Student: The target is an NAD(P)H-dependent oxidoreductase from Aerococcus sp. YH-aer221.

Target sequence: MKKIIGIVGSGSKGSTNEKLIKVIKENYQEKFDIDILFPKDWPVFDKNFEKDLPNSVLAAAKAIETADGVIISAAEYDHSIAAVLSNALAWLSFTHYPLVNKPVLTMGTSYGRLGSSRAQTHLHQALQAPQIHAAVMPGEAFLLSYALQDFDDQGRLVDNEYKARLDDLMIRFDDFIQWNNNLDQEKNAAKQRAHKYDLDYTFNKEVDA

Starting minibinder: SEEDELAIYQAEIQIFKARVIIEDMRANGRNPKRAARARDLLEYAISRLEKVDSPEAAELIAEARSLLAELQ

Folding the sequences together gives this model.
Amino acid sequence: MKKIIGIVGSGSKGSTNEKLIKVIKENYQEKFDIDILFPKDWPVFDKNFEKDLPNSVLAAAKAIETADGVIISAAEYDHSIAAVLSNALAWLSFTHYPLVNKPVLTMGTSYGRLGSSRAQTHLHQALQAPQIHAAVMPGEAFLLSYALQDFDDQGRLVDNEYKARLDDLMIRFDDFIQWNNNLDQEKNAAKQRAHKYDLDYTFNKEVDA
Amino acid sequence: SEEDELAIYQAEIQIFKARVIIEDMRANGRNPKRAARARDLLEYAISRLEKVDSPEAAELIAEARSLLAELQ
Repeated sequence: MKKIIGIVGSGSKGSTNEKLIKVIKENYQEKFDIDILFPKDWPVFDKNFEKDLPNSVLAAAKAIETADGVIISAAEYDHSIAAVLSNALAWLSFTHYPLVNKPVLTMGTSYGRLGSSRAQTHLHQALQAPQIHAAVMPGEAFLLSYALQDFDDQGRLVDNEYKARLDDLMIRFDDFIQWNNNLDQEKNAAKQRAHKYDLDYTFNKEVDA
Repeated sequence: SEEDELAIYQAEIQIFKARVIIEDMRANGRNPKRAARARDLLEYAISRLEKVDSPEAAELIAEARSLLAELQ
């Protein structure tokens, strides 16, 4: 059984992005043990806390570090990911780099027809940053359009085509995690490169010289 | 306990960051600002780990003290 961290990338209570991760947790519990993180409750990123990281951030970073994979469900605001998700990524890039080479599956929901698709572009770009550098599963993101209509009164996914696509997606994610684990020898080197990037480009050019 | 696990993980983060700074200085020459930052991270890690009663914390303290000695 694989350990998965689900990240709800929405600031809204009862978000359809939360419902989507909960459906996955319930429907695939025979293959995946999924714990859900709610970054909306994290403090605003502040690099002055380098020596005293918030406990919520430390707990999340440790959980992600030990997980086999991560699922991120992203809301879309102004063609971008939600502020709470950007904030979470900033904190995680400021720790022991738990996302570096971590298998990541991205998905999204929206109340409109695009299903958070533009936010997915921004999310994928952010996940490629050196201090994040996630192993994002290639292919189309799983997107729910008109998401208020996609869940029943019990929070279950009602569309059989979405269920079938999600079944296939979760099989492929299981395979992707296994494939990525075979490349595991790179993880310490990648974390060292991420930290050297912070030294060279984030803190000061005089430190570089 | 969970508090102890988080304290250990925080200290591991600080020791890792200090080690990368020290390795960079070995390759590219000593830098007083980088040395001071590495020392500060290590001293803070030790102070946090001394509150944790475990063999893992003791091992990390020993590592951090070895790195501090190198910075002298």

All structures and outcomes here are computed predictions, untested by experiment.

What happens when the binder's aspartate 24 goes to tyrosine and arginine 34 to histidine?

Tutor: The mutant ranks higher and becomes the working design. Asp24, on the binder's first helix, had no lasting contact, whereas Tyr24 lies against the target's Leu199 and Asp200 and hydrogen-bonds to the latter. On the second helix, Arg34 only grazed the target, but His34 rests on its Phe203. Rings plausibly suit these nonpolar side chains, though either mutation could account for the gain.

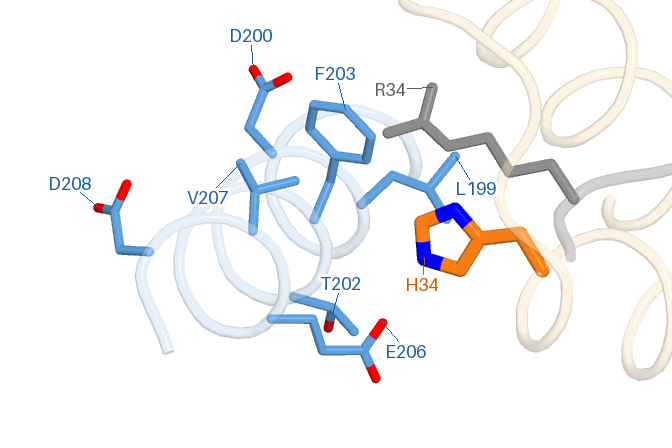
Arginine 34 to histidine near the target's Leu199, Asp200 and Phe203, with the old side chain gray, the new one orange and target residues blue. Here and below, any dashes link polar atoms that lie close in one sampled model; the discussion ignores those that don't recur across predictions.

Student: What about tyrosine 24 to glutamate with leucine 41 to methionine?

Tutor: Predicted binding is weaker, so the working design stays. Glu24 forms a salt bridge with the target's Lys196 but gives up Leu199 and Asp200. On the second helix, Leu41 sat against the target's Glu50 and Lys51, while Met41 only brushes Glu50. The new charge pair apparently cannot make up for the lost packing.

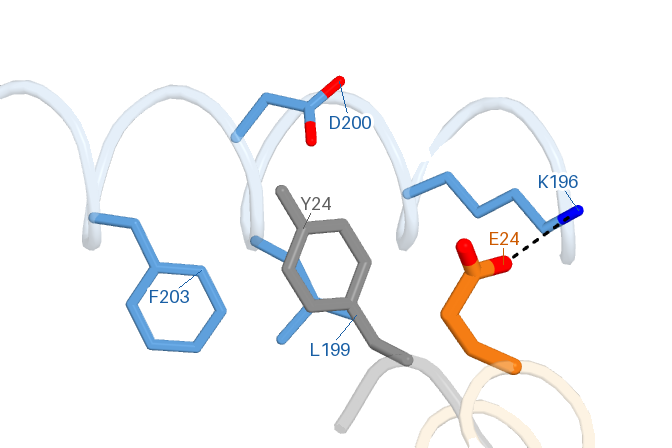
Tyrosine 24 to glutamate, with the target's Lys196, Leu199 and Asp200.

Student: And glutamine 10 to tyrosine?

Tutor: That ranks far lower. Gln10, on the first helix, touches the target's Asp52 and Leu58 and hydrogen-bonds to the backbone of Leu53. Tyr10 bonds to the backbone all along the loop from Glu50 to Leu53, but the binder's Gln14 loses its bond to the target's Lys51, and the binder's Tyr44 leaves Asp52. The large ring may make its contacts at its neighbors' expense.

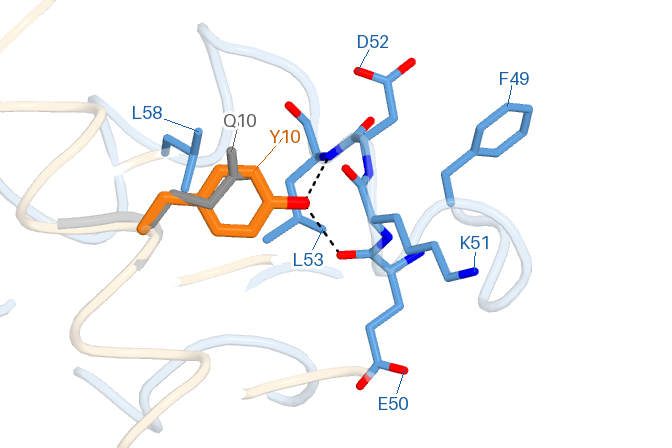
Glutamine 10 to tyrosine beside the target's Glu50 to Leu53 and Leu58.

Student: Suppose we change glutamine 10 to glutamate and isoleucine 13 to leucine?

Tutor: The pair is predicted to weaken binding. Glu10 still bonds to the loop backbone, but brings a negative charge near the target's Asp52. Leu13, a turn along the helix, keeps the target's Thr95 and His96, adds a bond from its own backbone to His96, and loses Leu53. The binder's Lys17 also loses its salt bridge to the target's Glu50. Charge or shape could be responsible.

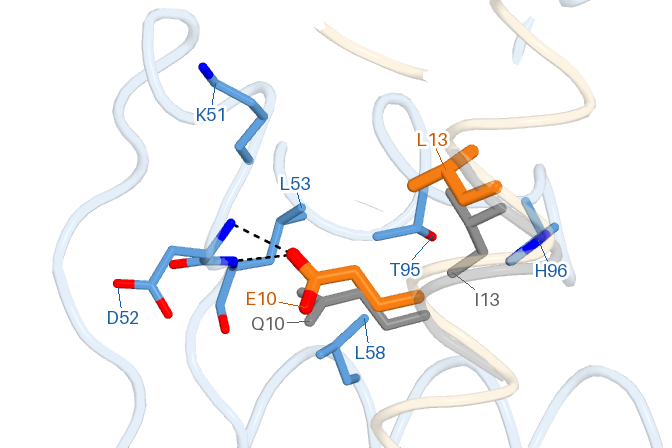
Glutamine 10 to glutamate and isoleucine 13 to leucine, with the target's Asp52, Leu53, Thr95 and His96.

Student: How does glutamine 10 to tryptophan fare alongside tyrosine 44 to glutamate?

Tutor: Predicted binding is much weaker. Trp10 touches the target's Lys51, Leu53 and Leu58, but bonds to the backbone of Lys51 instead of Leu53, and the binder's Gln14 loses its own bond to Lys51. On the second helix, Tyr44 lay against Lys51 and Asp52 and hydrogen-bonded to Asp52; Glu44 keeps only Lys51. Crowding and repulsion from Asp52 are both plausible.

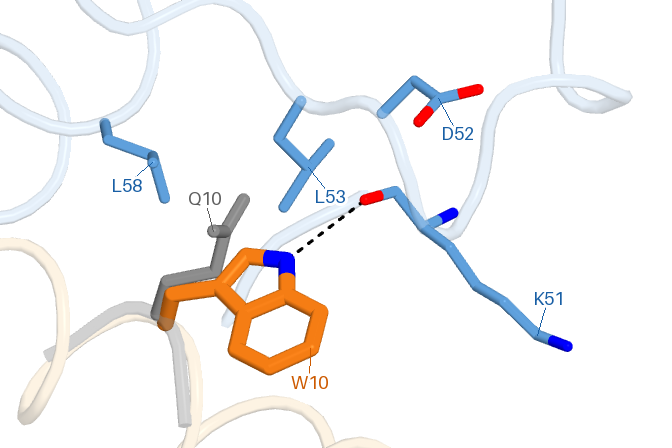
Glutamine 10 to tryptophan among the target's Lys51, Asp52, Leu53 and Leu58.

Student: What comes of tyrosine 24 to aspartate with histidine 34 to tyrosine?

Tutor: This mutant ranks lower. Like glutamate earlier, Asp24 pairs with the target's Lys196 and gives up Leu199 and Asp200. Tyr34 keeps the target's Phe203 and adds Leu199. Since position 34 loses no contact, I suspect the missing ring at 24, although the two effects are not separated.

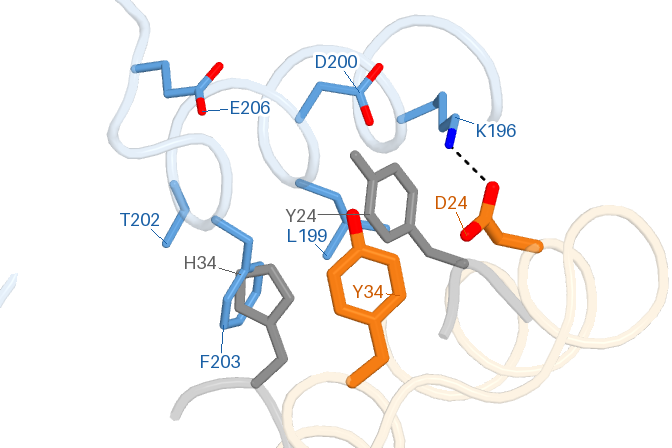
Histidine 34 to tyrosine and tyrosine 24 to aspartate, with the target's Lys196, Leu199, Asp200 and Phe203.

Student: And glutamine 10 to phenylalanine, together with tyrosine 44 to histidine?

Tutor: Together they weaken predicted binding. Phe10 lies against the target's Lys51, Asp52, Leu53 and Leu58, but its side chain has no polar group for the backbone hydrogen bond. The shorter His44 keeps Lys51 and loses Asp52. The binder's Arg48 gains a bond to the Lys51 backbone, while its Gln14 loses one.

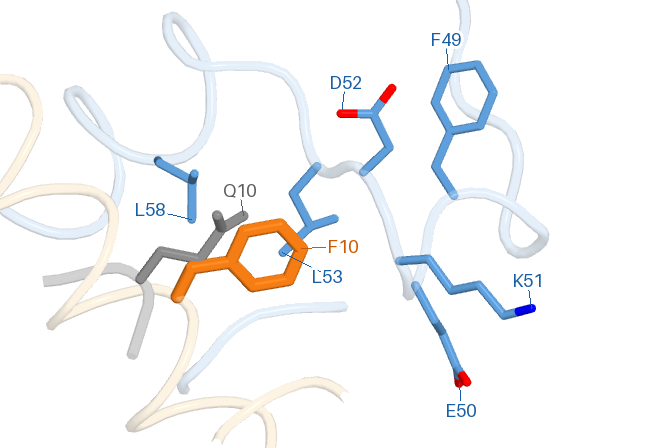
Glutamine 10 to phenylalanine near the target's Lys51, Asp52, Leu53 and Leu58.

Student: What about asparagine 31 to phenylalanine and aspartate 40 to alanine?

Tutor: The mutant ranks much lower. Asn31, in the loop between the binder's helices, touched the target's Phe203, yet Phe31 finds no stable partner. Asp40, on the second helix, only grazed the target's Lys51, and Ala40 only grazes Glu50. The larger change is indirect: the binder's Lys17 and Arg37 both lose their salt bridges to Glu50. That may explain the drop, but the contacts do not show which mutation causes it.

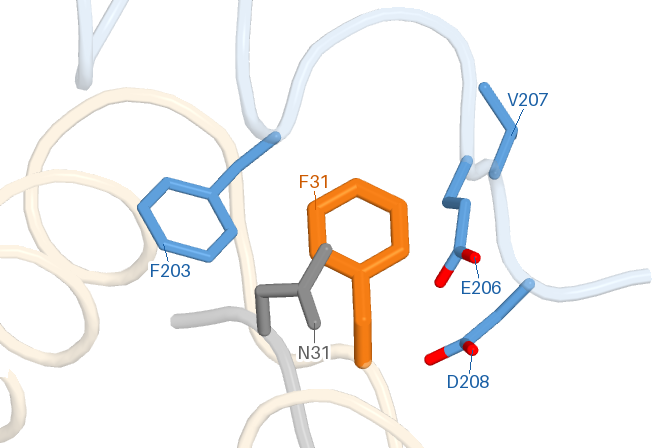
Asparagine 31 to phenylalanine near the target's Phe203, Glu206 and Val207.

Student: What does glutamine 10 to valine do alone?

Tutor: It is predicted to weaken binding greatly. Val10 touches only the target's Leu58, losing Asp52 and the bond to Leu53. The binder's Leu6 and Tyr44 also lose contact with the target's Ala59 and Asp52, respectively. A short, nonpolar side chain seems unable to hold this loop.

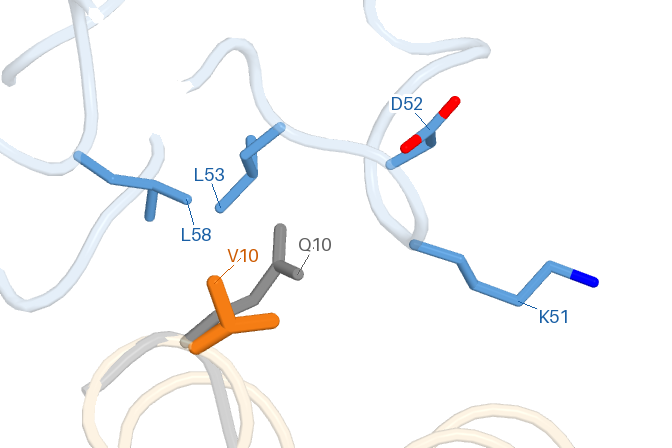
Glutamine 10 to valine, with the target's Asp52, Leu53 and Leu58.

Student: And isoleucine 21 to threonine with asparagine 31 to arginine?

Tutor: Predicted binding is stronger, and this becomes the working design. Thr21, on the first helix, keeps the contact Ile21 had with the target's Leu199. Arg31 retains the target's Phe203 and extends to Val207, as its long, flexible chain allows. The binder's Tyr24 now also touches Lys196, and its His34 meets Leu199 and bonds to that residue's backbone. The binder seems to settle better against this target helix, through either mutation or both.

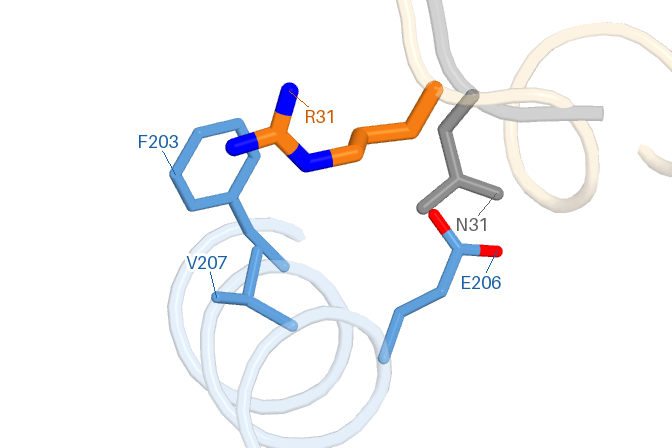
Asparagine 31 to arginine beside the target's Phe203, Glu206 and Val207.

Student: From there, what about glycine 29 to tryptophan and tyrosine 44 to glutamate?

Tutor: That ranks lower. Gly29, in the binder's loop, was only marginally in touch with the target's Phe203, and Trp29 makes no lasting contact. Glu44 loses the target's Asp52 and hardly reaches Lys51. The binder's Gln10 and His34 also lose their bonds to the target's backbone. The added bulk finds no partner, and an acid again looks poorly suited beside Asp52.

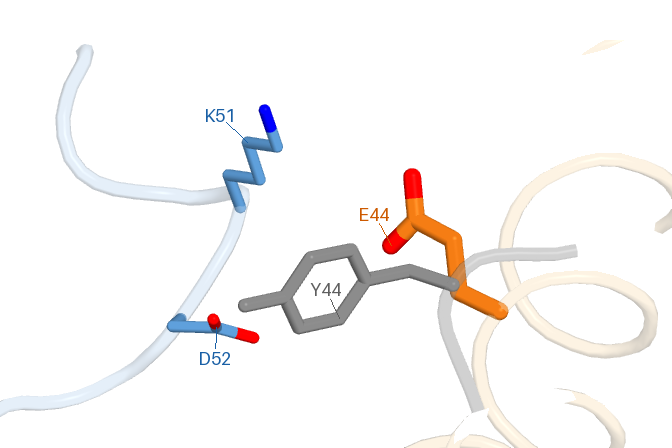
Tyrosine 44 to glutamate next to the target's Lys51 and Asp52.

Student: How about tyrosine 24 to valine with leucine 41 to tyrosine?

Tutor: Predicted binding weakens. Val24 keeps the target's Lys196 and Leu199 but no longer reaches Asp200 or Phe203, and the binder's His34 comes away from Leu199. Tyr41 trades leucine's packing against the target's Glu50 and Lys51 for a hydrogen bond to Glu50. Both sites lose snug contact, so either could contribute.

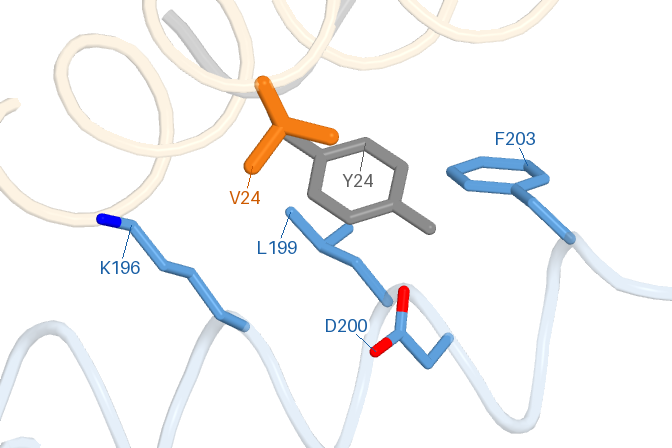
Tyrosine 24 to valine, with the target's Lys196, Leu199, Asp200 and Phe203.

Student: And glutamine 10 to histidine?

Tutor: It ranks about the same, and the working design keeps glutamine. His10 preserves the bond to the target's Leu53 backbone and the contacts with Asp52 and Leu58, though not the bond Gln10 now makes to Lys51. The binder's Tyr44 loses Asp52 with no net cost, so that contact may be dispensable. Histidine probably serves because, like glutamine, it is medium-sized, polar and usually neutral.

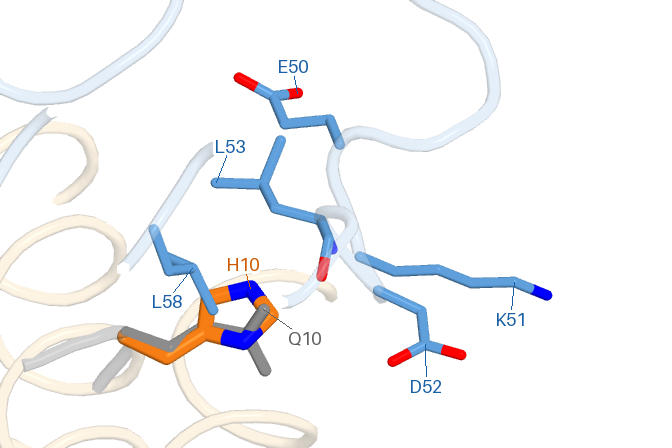
Glutamine 10 to histidine among the target's Lys51, Asp52, Leu53 and Leu58.

Student: What happens with aspartate 40 to tyrosine and tyrosine 44 to arginine?

Tutor: The mutant ranks lower. Tyr40 exchanges a salt bridge with the target's Lys51 for packing and a backbone bond at Glu50. Arg44 forms a salt bridge with the target's Asp52 but leaves Lys51. The binder's Gln10 and Gln14 lose their bonds to Leu53 and Lys51, respectively, so the new interactions seem to unsettle the grip on this loop.

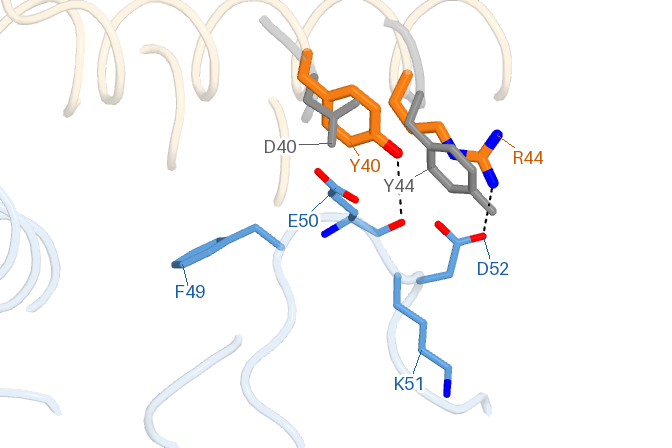
Tyrosine 44 to arginine and aspartate 40 to tyrosine, with the target's Glu50, Lys51 and Asp52.

Student: And glutamine 14 to asparagine?

Tutor: This is predicted to strengthen binding, and it is carried forward. Asn14, on the first helix, keeps the bond to the target's Lys51 backbone with a side chain one carbon shorter. The binder's Gln10 gains a bond to the Glu50 backbone and packing against Lys51 and Leu53. The shorter amide may let the loop sit closer.

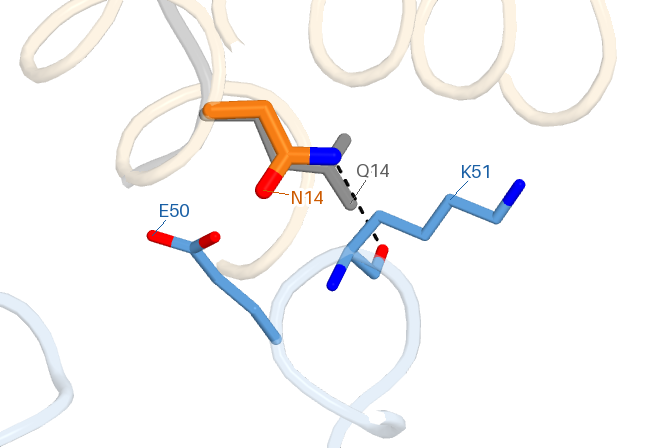
Glutamine 14 to asparagine beside the target's Glu50 and Lys51.

Student: Which design is best overall?

Tutor: This last one, which ranks far higher than the start and has a confidently predicted interface. It carries Asn14, Thr21, Tyr24, Arg31 and His34.

Final sequence: SEEDELAIYQAEINIFKARVTIEYMRANGRRPKHAARARDLLEYAISRLEKVDSPEAAELIAEARSLLAELQ

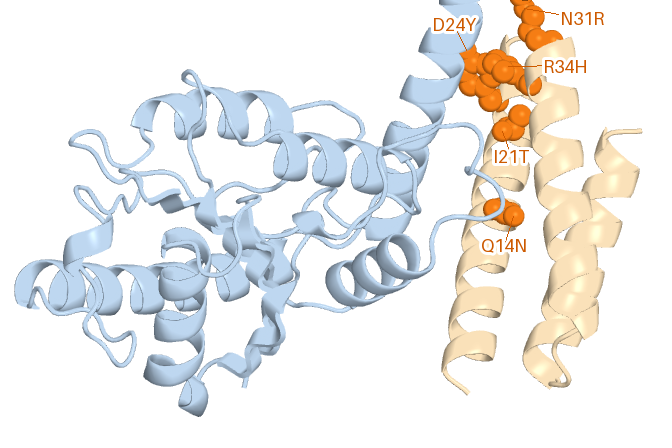
The final complex, with the target pale blue, the binder pale orange and side chains that differ from the start as orange spheres.

Student: So what does this target want from a binder?

Tutor: At the target's loop from Glu50 to Leu53, the predictions favor modest polar side chains that bond to backbone: glutamine or histidine at binder position 10, and asparagine at 14. Around them, the binder's Lys17 and Arg37 pair with Glu50, Asp40 pairs with Lys51, and Leu41 and Tyr44 lie against the loop.

Along the target's helix from Lys196 to Phe203, they favor a tyrosine at binder position 24 that both packs and hydrogen-bonds, accompanied by Thr21, Arg31 and His34, though none of these was assessed alone. The binder's Leu6, Tyr9, Ile13, Phe16 and Val20 supply further nonpolar contact along its first helix.

The predictions argue most clearly against tyrosine or valine at 10. From paired mutations, they also caution against other large rings or an acid there, replacing the tyrosines at 24 or 44, and bulky aromatics in the binder's loop. Above all, they disfavor new contacts that cost the existing backbone bonds and salt bridges to the target's loop.